The surface covered by this nanobody was a patch of strands and adjoining loops on a DUF427 domain-containing protein from Maritalea. It mixed hydrophobic side chains and prolines with polar and charged groups.

Target sequence: MINDIAPNARSVFADAIVRNPRNRDHYMHIQPVGVLVEIYVVDELIAQSEQAVWLQETGKTIYPPRIYLPKTDLRQELSVLDKKTHCPLKGDASYYSYYGKEIAWSYDIPFNFARTIKGLVSYWPERVRMEIGV

Starting nanobody: QVQLQESGGGLVQAGGSLRLSCAASGRISINYLIGWFRQAPGKEREFVAAVYYFPGNTYNADSVKGRFTISRDNAKNTVSLQMNSLKPEDTAVYYCAAGVMRRGDEFEPAYWGQGTQVTVSS

This is the structural model for those sequences.
Amino acid sequence: MINDIAPNARSVFADAIVRNPRNRDHYMHIQPVGVLVEIYVVDELIAQSEQAVWLQETGKTIYPPRIYLPKTDLRQELSVLDKKTHCPLKGDASYYSYYGKEIAWSYDIPFNFARTIKGLVSYWPERVRMEIGV
Amino acid sequence: QVQLQESGGGLVQAGGSLRLSCAASGRISINYLIGWFRQAPGKEREFVAAVYYFPGNTYNADSVKGRFTISRDNAKNTVSLQMNSLKPEDTAVYYCAAGVMRRGDEFEPAYWGQGTQVTVSS
């Protein structure tokens, strides 16, 4: 019920730890970036958002942090790939390409306990350039 | 065209401190780390420390943990390495570098500075 709040409620819930209920050592912190973030492929703007979040995941190790932007802030259409992966914390991931290269993923139907990432897209750091906008 | 410029190297006695600085110019992707490698004569270049722009996570080589502190000033676009309790084994050319973290915690630099000499005397 209370968990039906829109995915962009990160300003209130972004500081919360989201835990895998079946593995307490597997969790993530989500917090706002707090500034305008821009995603580029070469010199083309792909996405632009003031509502980007950091996601810091911890499992057996601490993972590199990832930036997620709302899918509604995409400025270009991405192609859906026939690739799926599963995360026991987040759910099933969908993957996306641009100009024939896989650049992004999302969790469109995450587990209920991880619903804060619903509608967010993240990008491979070696496939895009991320900048602070002015 | 990203440029990295180191400063703050020099001669110091063992047990002393130095602070290195790296000024970054150009547009570096904010998901890049900026950090430091060092190379002693006759040895391979080795990782020292690195820091993310957000949320500011830091990484340190085991050999410098507790002695070196890396920090970043995003407003000035500079990265600093505070080096305390210096030992003769810390003598090296220190290079600023920027790049991505690969899986398995491997920092992969894409940009390098020209280096600054640090010499620690006995």
């Amino acid at each position: 019920m209370i968990n039906d709040i829109a995915p962009n409620a990160r300003s209130v819930f972004a500081d919360a730890i989201v835990r895998n209920p079946r593995n307490r050592d597997h969790y993530m912190h989500i917090q706002p970036v707090g500034v305008l973030v821009e995603i580029y492929v070469v010199d083309e703007l792909i996405a632009q958002s003031e509502q980007a979040v950091w996601l810091q995941e911890t499992g057996k190790t601490i993972y590199p942090p990832r930036i997620y932007l709302p899918k509604t802030d995409l400025r270009q259409e991405l192609s859906v790939l026939d690739k799926k992966t599963h995360c026991p914390l987040k759910g099933d991931a969908s993957y996306y390409s641009y100009y024939g290269k896989e650049i992004a993923w999302s969790y469109d139907i995450p587990f209920n306990f991880a619903r804060t990432i619903k509608g967010l897209v993240s990008y491979w750091p070696e496939r895009v350039r991320m900048e602070i906008g002015v | 065209q990203v440029q990295l410029q180191e400063s703050g190297g020099g001669l110091v006695q063992a047990g002393g401190s130095l602070r290195l600085s790296c000024a970054a110019s150009g547009r570096i992707s904010i998901n890049y780390l900026i950090g430091w490698f060092r190379q002693a004569p006759g040895k391979e270049r080795e990782f020292v420390a690195a820091v993310y722009y957000f949320p500011g996570n830091t990484y340190n080589a085991d050999s410098v943990k507790g002695r070196f502190t890396i920090s970043r000033d995003n407003a000035k676009n500079t990265v600093s390495l505070q080096m305390n309790s210096l030992k003769p084994e810390d003598t090296a050319v220190y290079y600023c570098a920027a790049g991505v973290m690969r899986r398995g915690d491997e920092f992969e630099p894409a940009y390098w500075g020209q280096g600054t000499q640090v010499t620690v005397s006995s």

All structures and binding effects described here were computed, not observed in an experiment. Each mutant was made from the best design so far, and its substitutions were carried forward only where stated.

## R27L

Leucine replaced R27 in the binder's CDR1, which lay against target E131 and formed a salt bridge with it. Predicted binding was greatly diminished. The mutant could not be placed reliably on the target, possibly because leucine cannot supply that charge pairing.

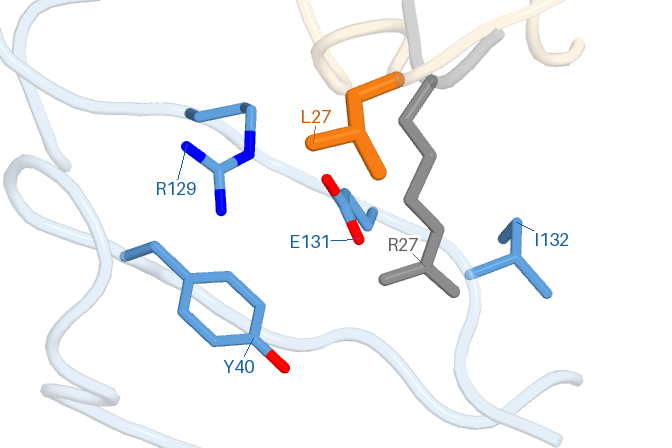
R27L overlaid on the earlier pose, with the old side chain gray, the new one orange, and target Y40, R129, E131 and I132 blue. Here and below, any dashes link polar atoms that lie close in one sampled model; the text follows the consensus of the predictions, so the two can differ.

## P55L

In CDR2, P55 rested on target W54 and P65. The predicted effect of P55L on binding, judged against the best design so far, was an improvement, and it was kept. Leucine retained both contacts and added target Q56, so its longer reach probably suited this patch. The binder shifted, separating its N31, Y53 and F54 from target P125, I132 and V33, respectively.

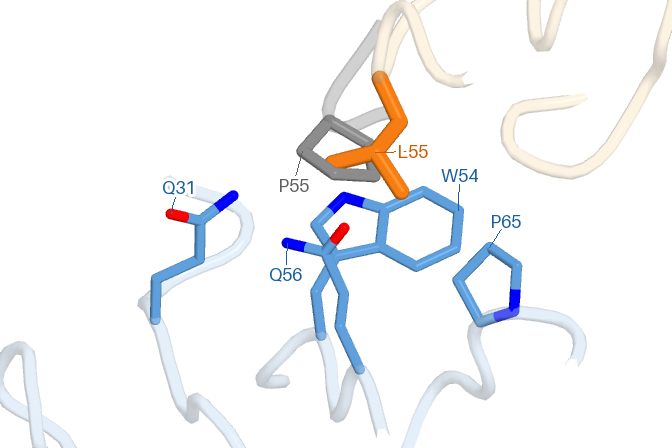
P55L beside target Q31, W54, Q56 and P65.

## V100D

The binder was changed by V100D, at a CDR3 valine that sat against target P125. What followed for modelled binding was severe impairment. No dependable pose emerged. A proline ring probably offered a carboxylate little in return for shedding its water.

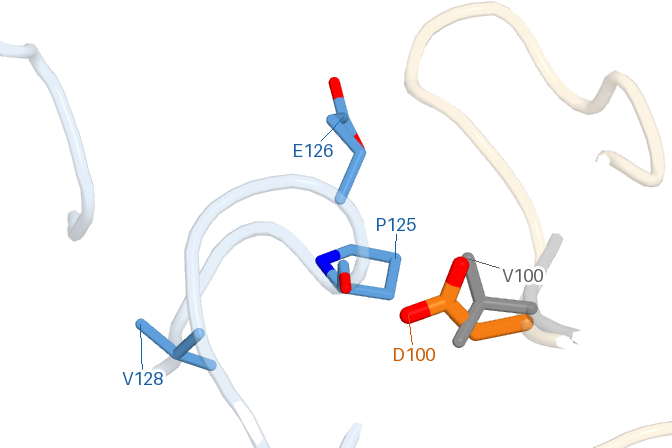
V100D overlaid on the earlier pose, near target P125, E126 and V128.

## N31D+F54Y

This mutant altered N31 in CDR1, which touched target M130, and F54 in CDR2, which touched target I132. The computed call was far worse, and the binder's position was uncertain. A charge beside methionine may have been costly, but this mutant alone could not separate the substitutions.

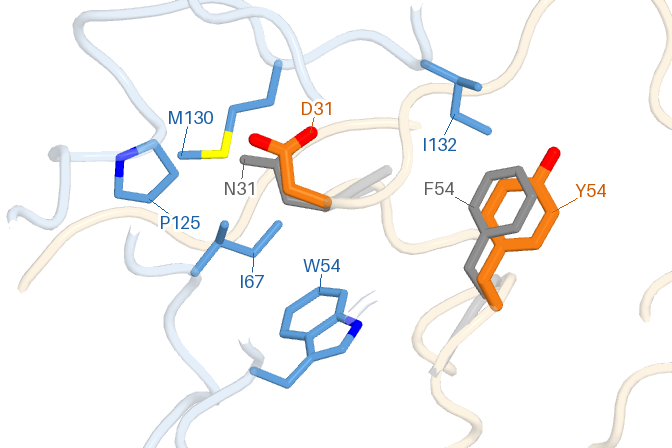
N31D+F54Y overlaid on the earlier pose, near target W54, M130 and I132.

## V100M

Methionine took the place of V100, the binder's contact with target P125. Predicted binding fell sharply, leaving no trustworthy pose. Since both a charged and a longer nonpolar replacement fared badly, valine's compact, branched shape may have mattered as well as its hydrophobicity.

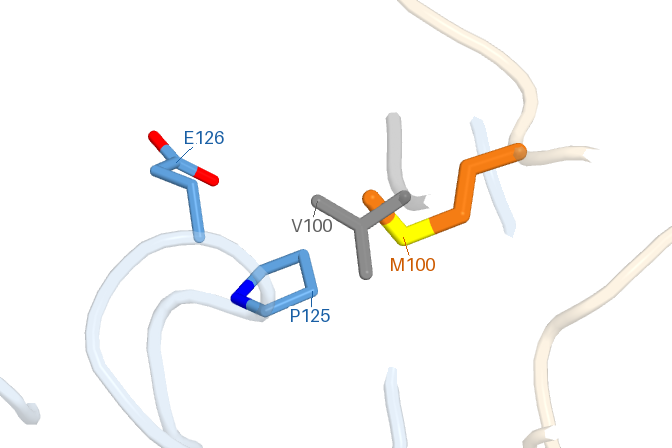
V100M beside target P125 and E126.

## R103P

In CDR3, R103 formed salt bridges with target E102 and E126 and leaned on target W124, though near the target's positive K83 and R127. The effect of R103P on predicted binding was a large reduction. The model found no convincing pose. Proline cannot make those bridges and may also have distorted the loop.

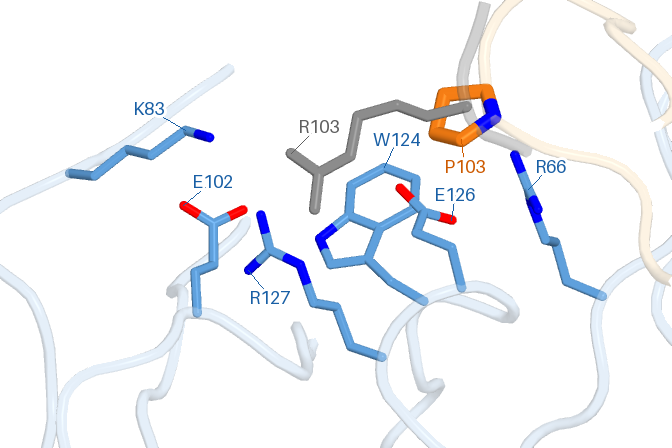
R103P overlaid on the earlier pose, near target E102, W124 and E126.

## M101V

M101V shortened a CDR3 side chain that lay against target P64. Strong impairment of computed binding followed, and the complex was poorly defined. Valine is also hydrophobic, but perhaps lacked the reach and flexibility to cover that proline.

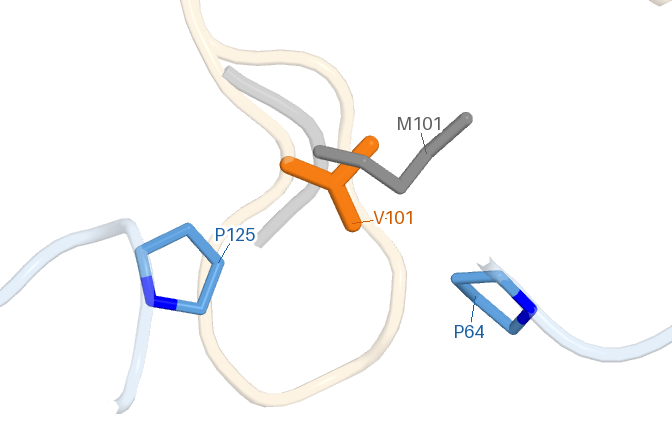
M101V overlaid on the earlier pose, near target P64 and P125.

## S29R+Y59D

Two lightly engaged binder residues gained charges: S29 grazed target R129, M130 and E131, while Y59 brushed target P64 and P65. The prediction came out far worse, with no reliable placement. Such faint contacts did not explain the size of the loss, although repulsion from target R129 was one possibility.

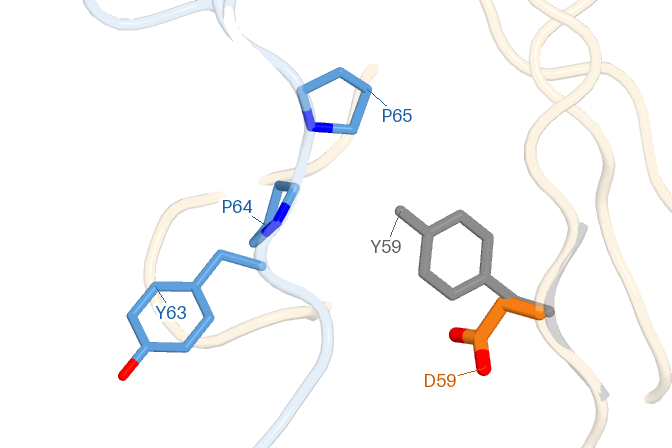
Y59D overlaid on the earlier pose, near target Y63, P64 and P65.

## F54I

Mutant F54I removed the CDR2 ring that rested on target I132; expected binding was much diminished. No clear pose was obtained. Hydrophobicity alone seemed insufficient here, and a flat aromatic ring may have fitted where a branched chain could not.

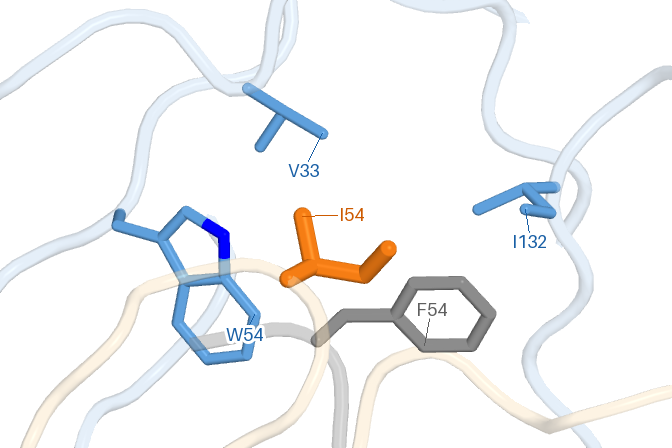
F54I beside target V33, W54 and I132.

## L55D

The binder's L55 was nestled against target W54, Q56 and P65. Against the best design so far, L55D brought a steep reduction in modelled binding. The binder had no well-defined position, probably because a short, charged side chain made a poor partner for tryptophan and proline.

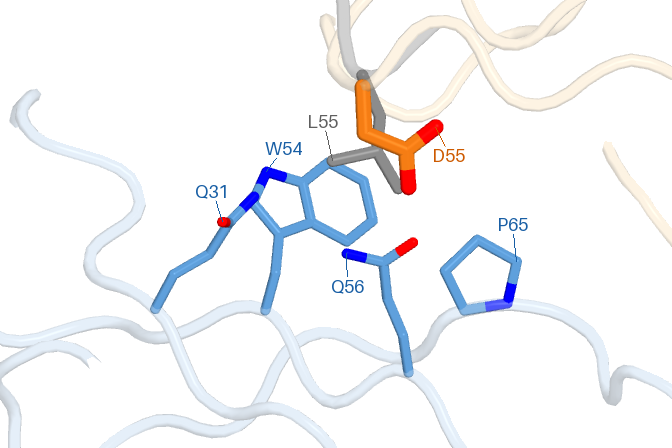
L55D overlaid on the earlier pose, near target W54, Q56 and P65.

## L55F+R103L

The binder was changed at L55, which touched target W54, Q56 and P65, and at R103, which paired with target E102 and E126 and touched target W124. Predicted binding was heavily impaired.

In a shifted pose, F55 met target V33, W54 and I67, while L103 kept only target W124. Binder V100 left target P125, and binder R27 approached the like-charged target R129. The bulkier ring, the lost salt bridges or both could have been responsible.

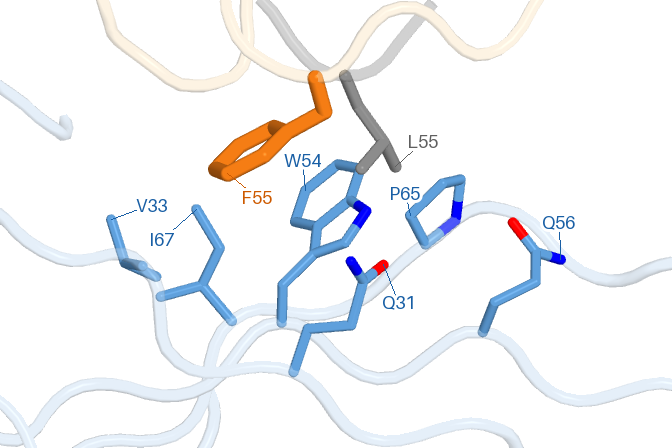
L55F among target V33, W54, Q56, P65 and I67.

## Y52I+R103I

Isoleucine replaced both Y52, a CDR2 contact with target P65, and R103, the binder's link to target E102, W124 and E126. The computed verdict was worse. I52 still touched target P65, but I103 lay against target Y63, and the altered pose brought binder R27 near target R129. Lost charge pairing was again plausible, though neither substitution was tested alone.

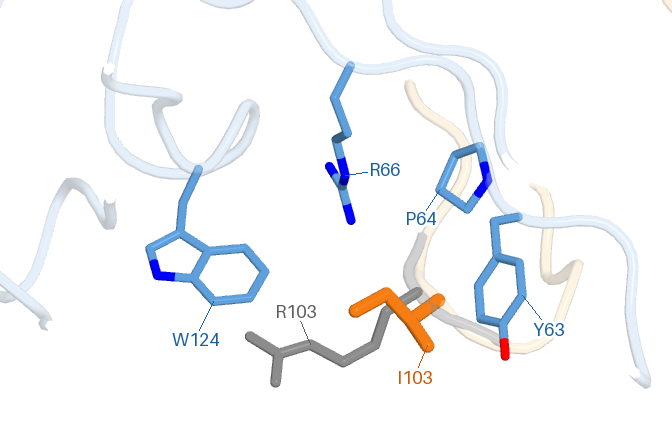
R103I with the old binder overlaid on the new pose, near target Y63 and W124.

## F54Y+R102L

This mutant changed binder F54, lying on target I132, and binder R102, lying on target E126. Predicted binding was enhanced, and both substitutions were carried forward. The pose moved, but each new residue kept the same partner, so the contacts did not explain the gain or assign the credit. Tyrosine's acceptance here cast suspicion on N31D in the earlier pair.

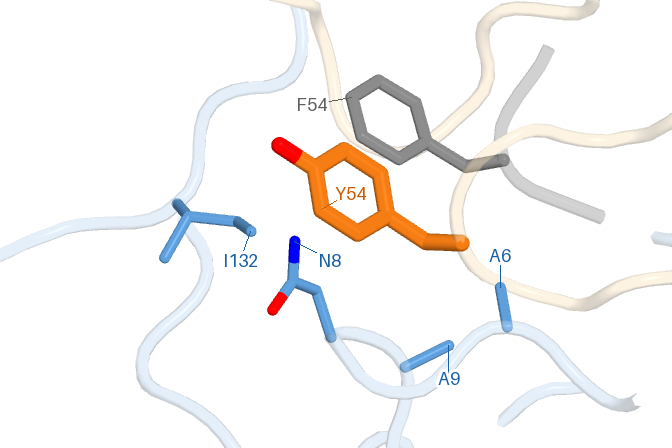
F54Y beside target A6, N8, A9 and I132.

## D105G

In CDR3, D105 pressed against target P64. The modelled effect of D105G on binding was an improvement, making this the best design so far. Glycine only skimmed target I62 and P64, while binder L55 regained a contact with target Q56 that had lapsed. Removing a charge from a nonpolar surface, or freeing the loop, may have helped.

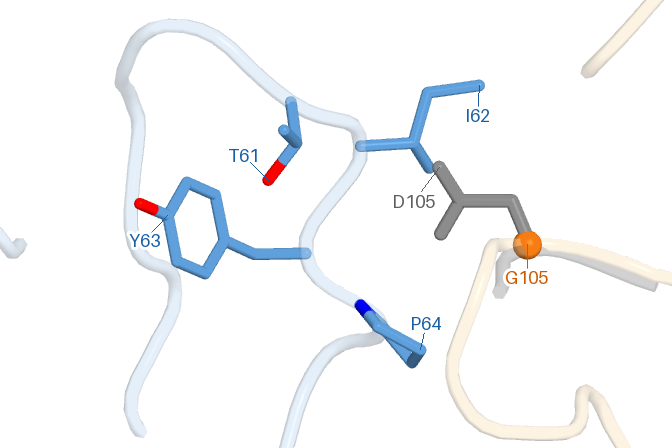
D105G beside target T61, I62, Y63 and P64.

## S29V+Y59M

The binder was changed by S29V+Y59M. By then S29 hydrogen-bonded to target E131, whereas Y59 hardly reached target P65. A large impairment of predicted binding followed, without a credible pose. Valine lacks serine's hydrogen-bonding hydroxyl, a possible cause, although Y59M may have contributed.

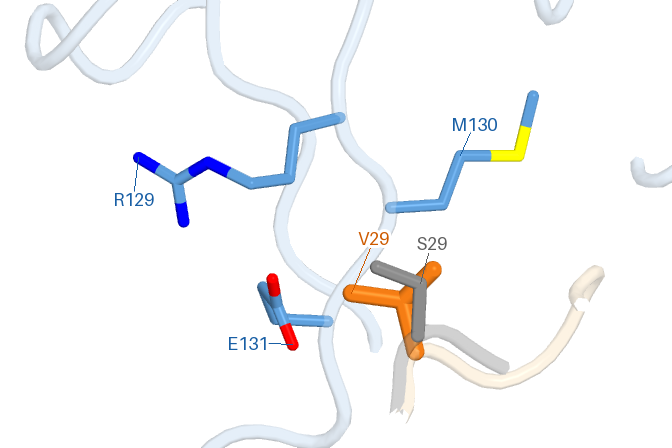
S29V overlaid on the earlier pose, near target R129, M130 and E131.

## N31Y

Tyrosine replaced the binder's N31, which touched target M130. The predicted call was far worse.

Y31 reached target W54, R66, I67, P125 and M130, and hydrogen-bonded to the backbone of target I67. The binder moved and gained contacts elsewhere, but its S29 lost the hydrogen bond to target E131, its I30 lost a backbone-to-backbone hydrogen bond with target M130, and its L55 left target Q56. The extra contacts apparently could not compensate for dislodging CDR1 from the target strand.

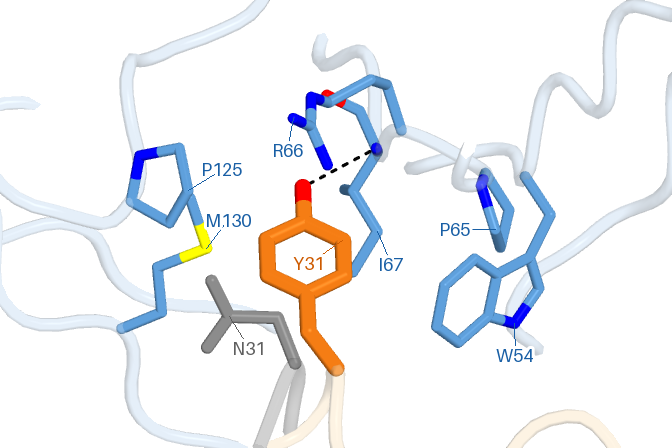
N31Y among target W54, R66, I67, P125 and M130.

## Y52A

Mutant Y52A removed the binder ring that covered target P65; computed binding was greatly diminished. Alanine made no lasting target contact, and binder S29 lost its hydrogen bond to target E131. A large side chain here probably helped seat the whole binder.

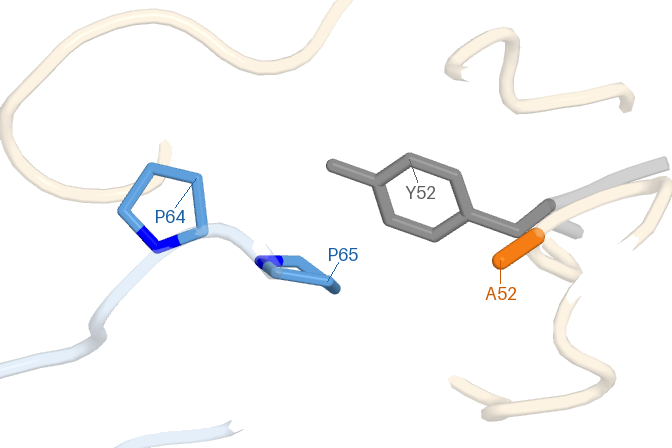
Y52A beside target P64 and P65.

## The resulting design

The best design overall carried P55L+F54Y+R102L+D105G. It had a confidently modelled interface and was predicted to bind far better than the starting nanobody.

Final sequence: QVQLQESGGGLVQAGGSLRLSCAASGRISINYLIGWFRQAPGKEREFVAAVYYYLGNTYNADSVKGRFTISRDNAKNTVSLQMNSLKPEDTAVYYCAAGVMLRGGEFEPAYWGQGTQVTVSS

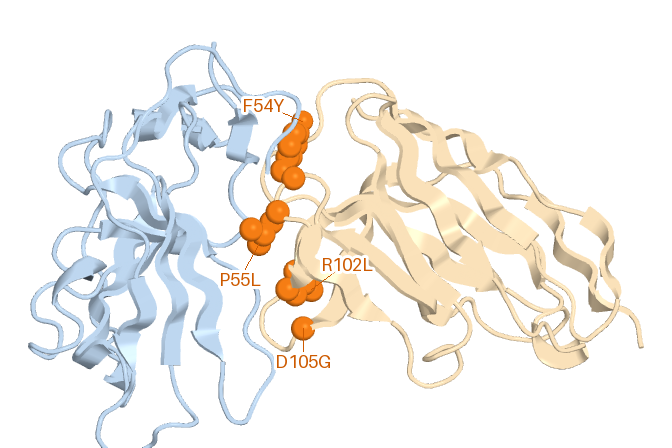
The final complex, with the target pale blue, the binder pale orange and side chains differing from the start as orange spheres.

In CDR1, the predictions favored a close fit along the target strand: R27 and S29 bonding to target E131, and I30 and a modestly sized N31 against target M130. In CDR2, they favored Y52 over target P65, an aromatic ring at 54 against target I132, and leucine at 55 on target W54, Q56 and P65. Binder N57 hydrogen-bonded to target Q56 but, like I30, was never varied.

In CDR3, they favored compact V100 on target P125, flexible M101 on target P64, positive R103 paired with target E126, and glycine at 105. Leucine at 102 was favored together with F54Y. The predictions argued against aspartate facing nonpolar patches, trimming the side chains that covered the target's prolines, and adding bulk that pulled CDR1 away from its hydrogen bonds.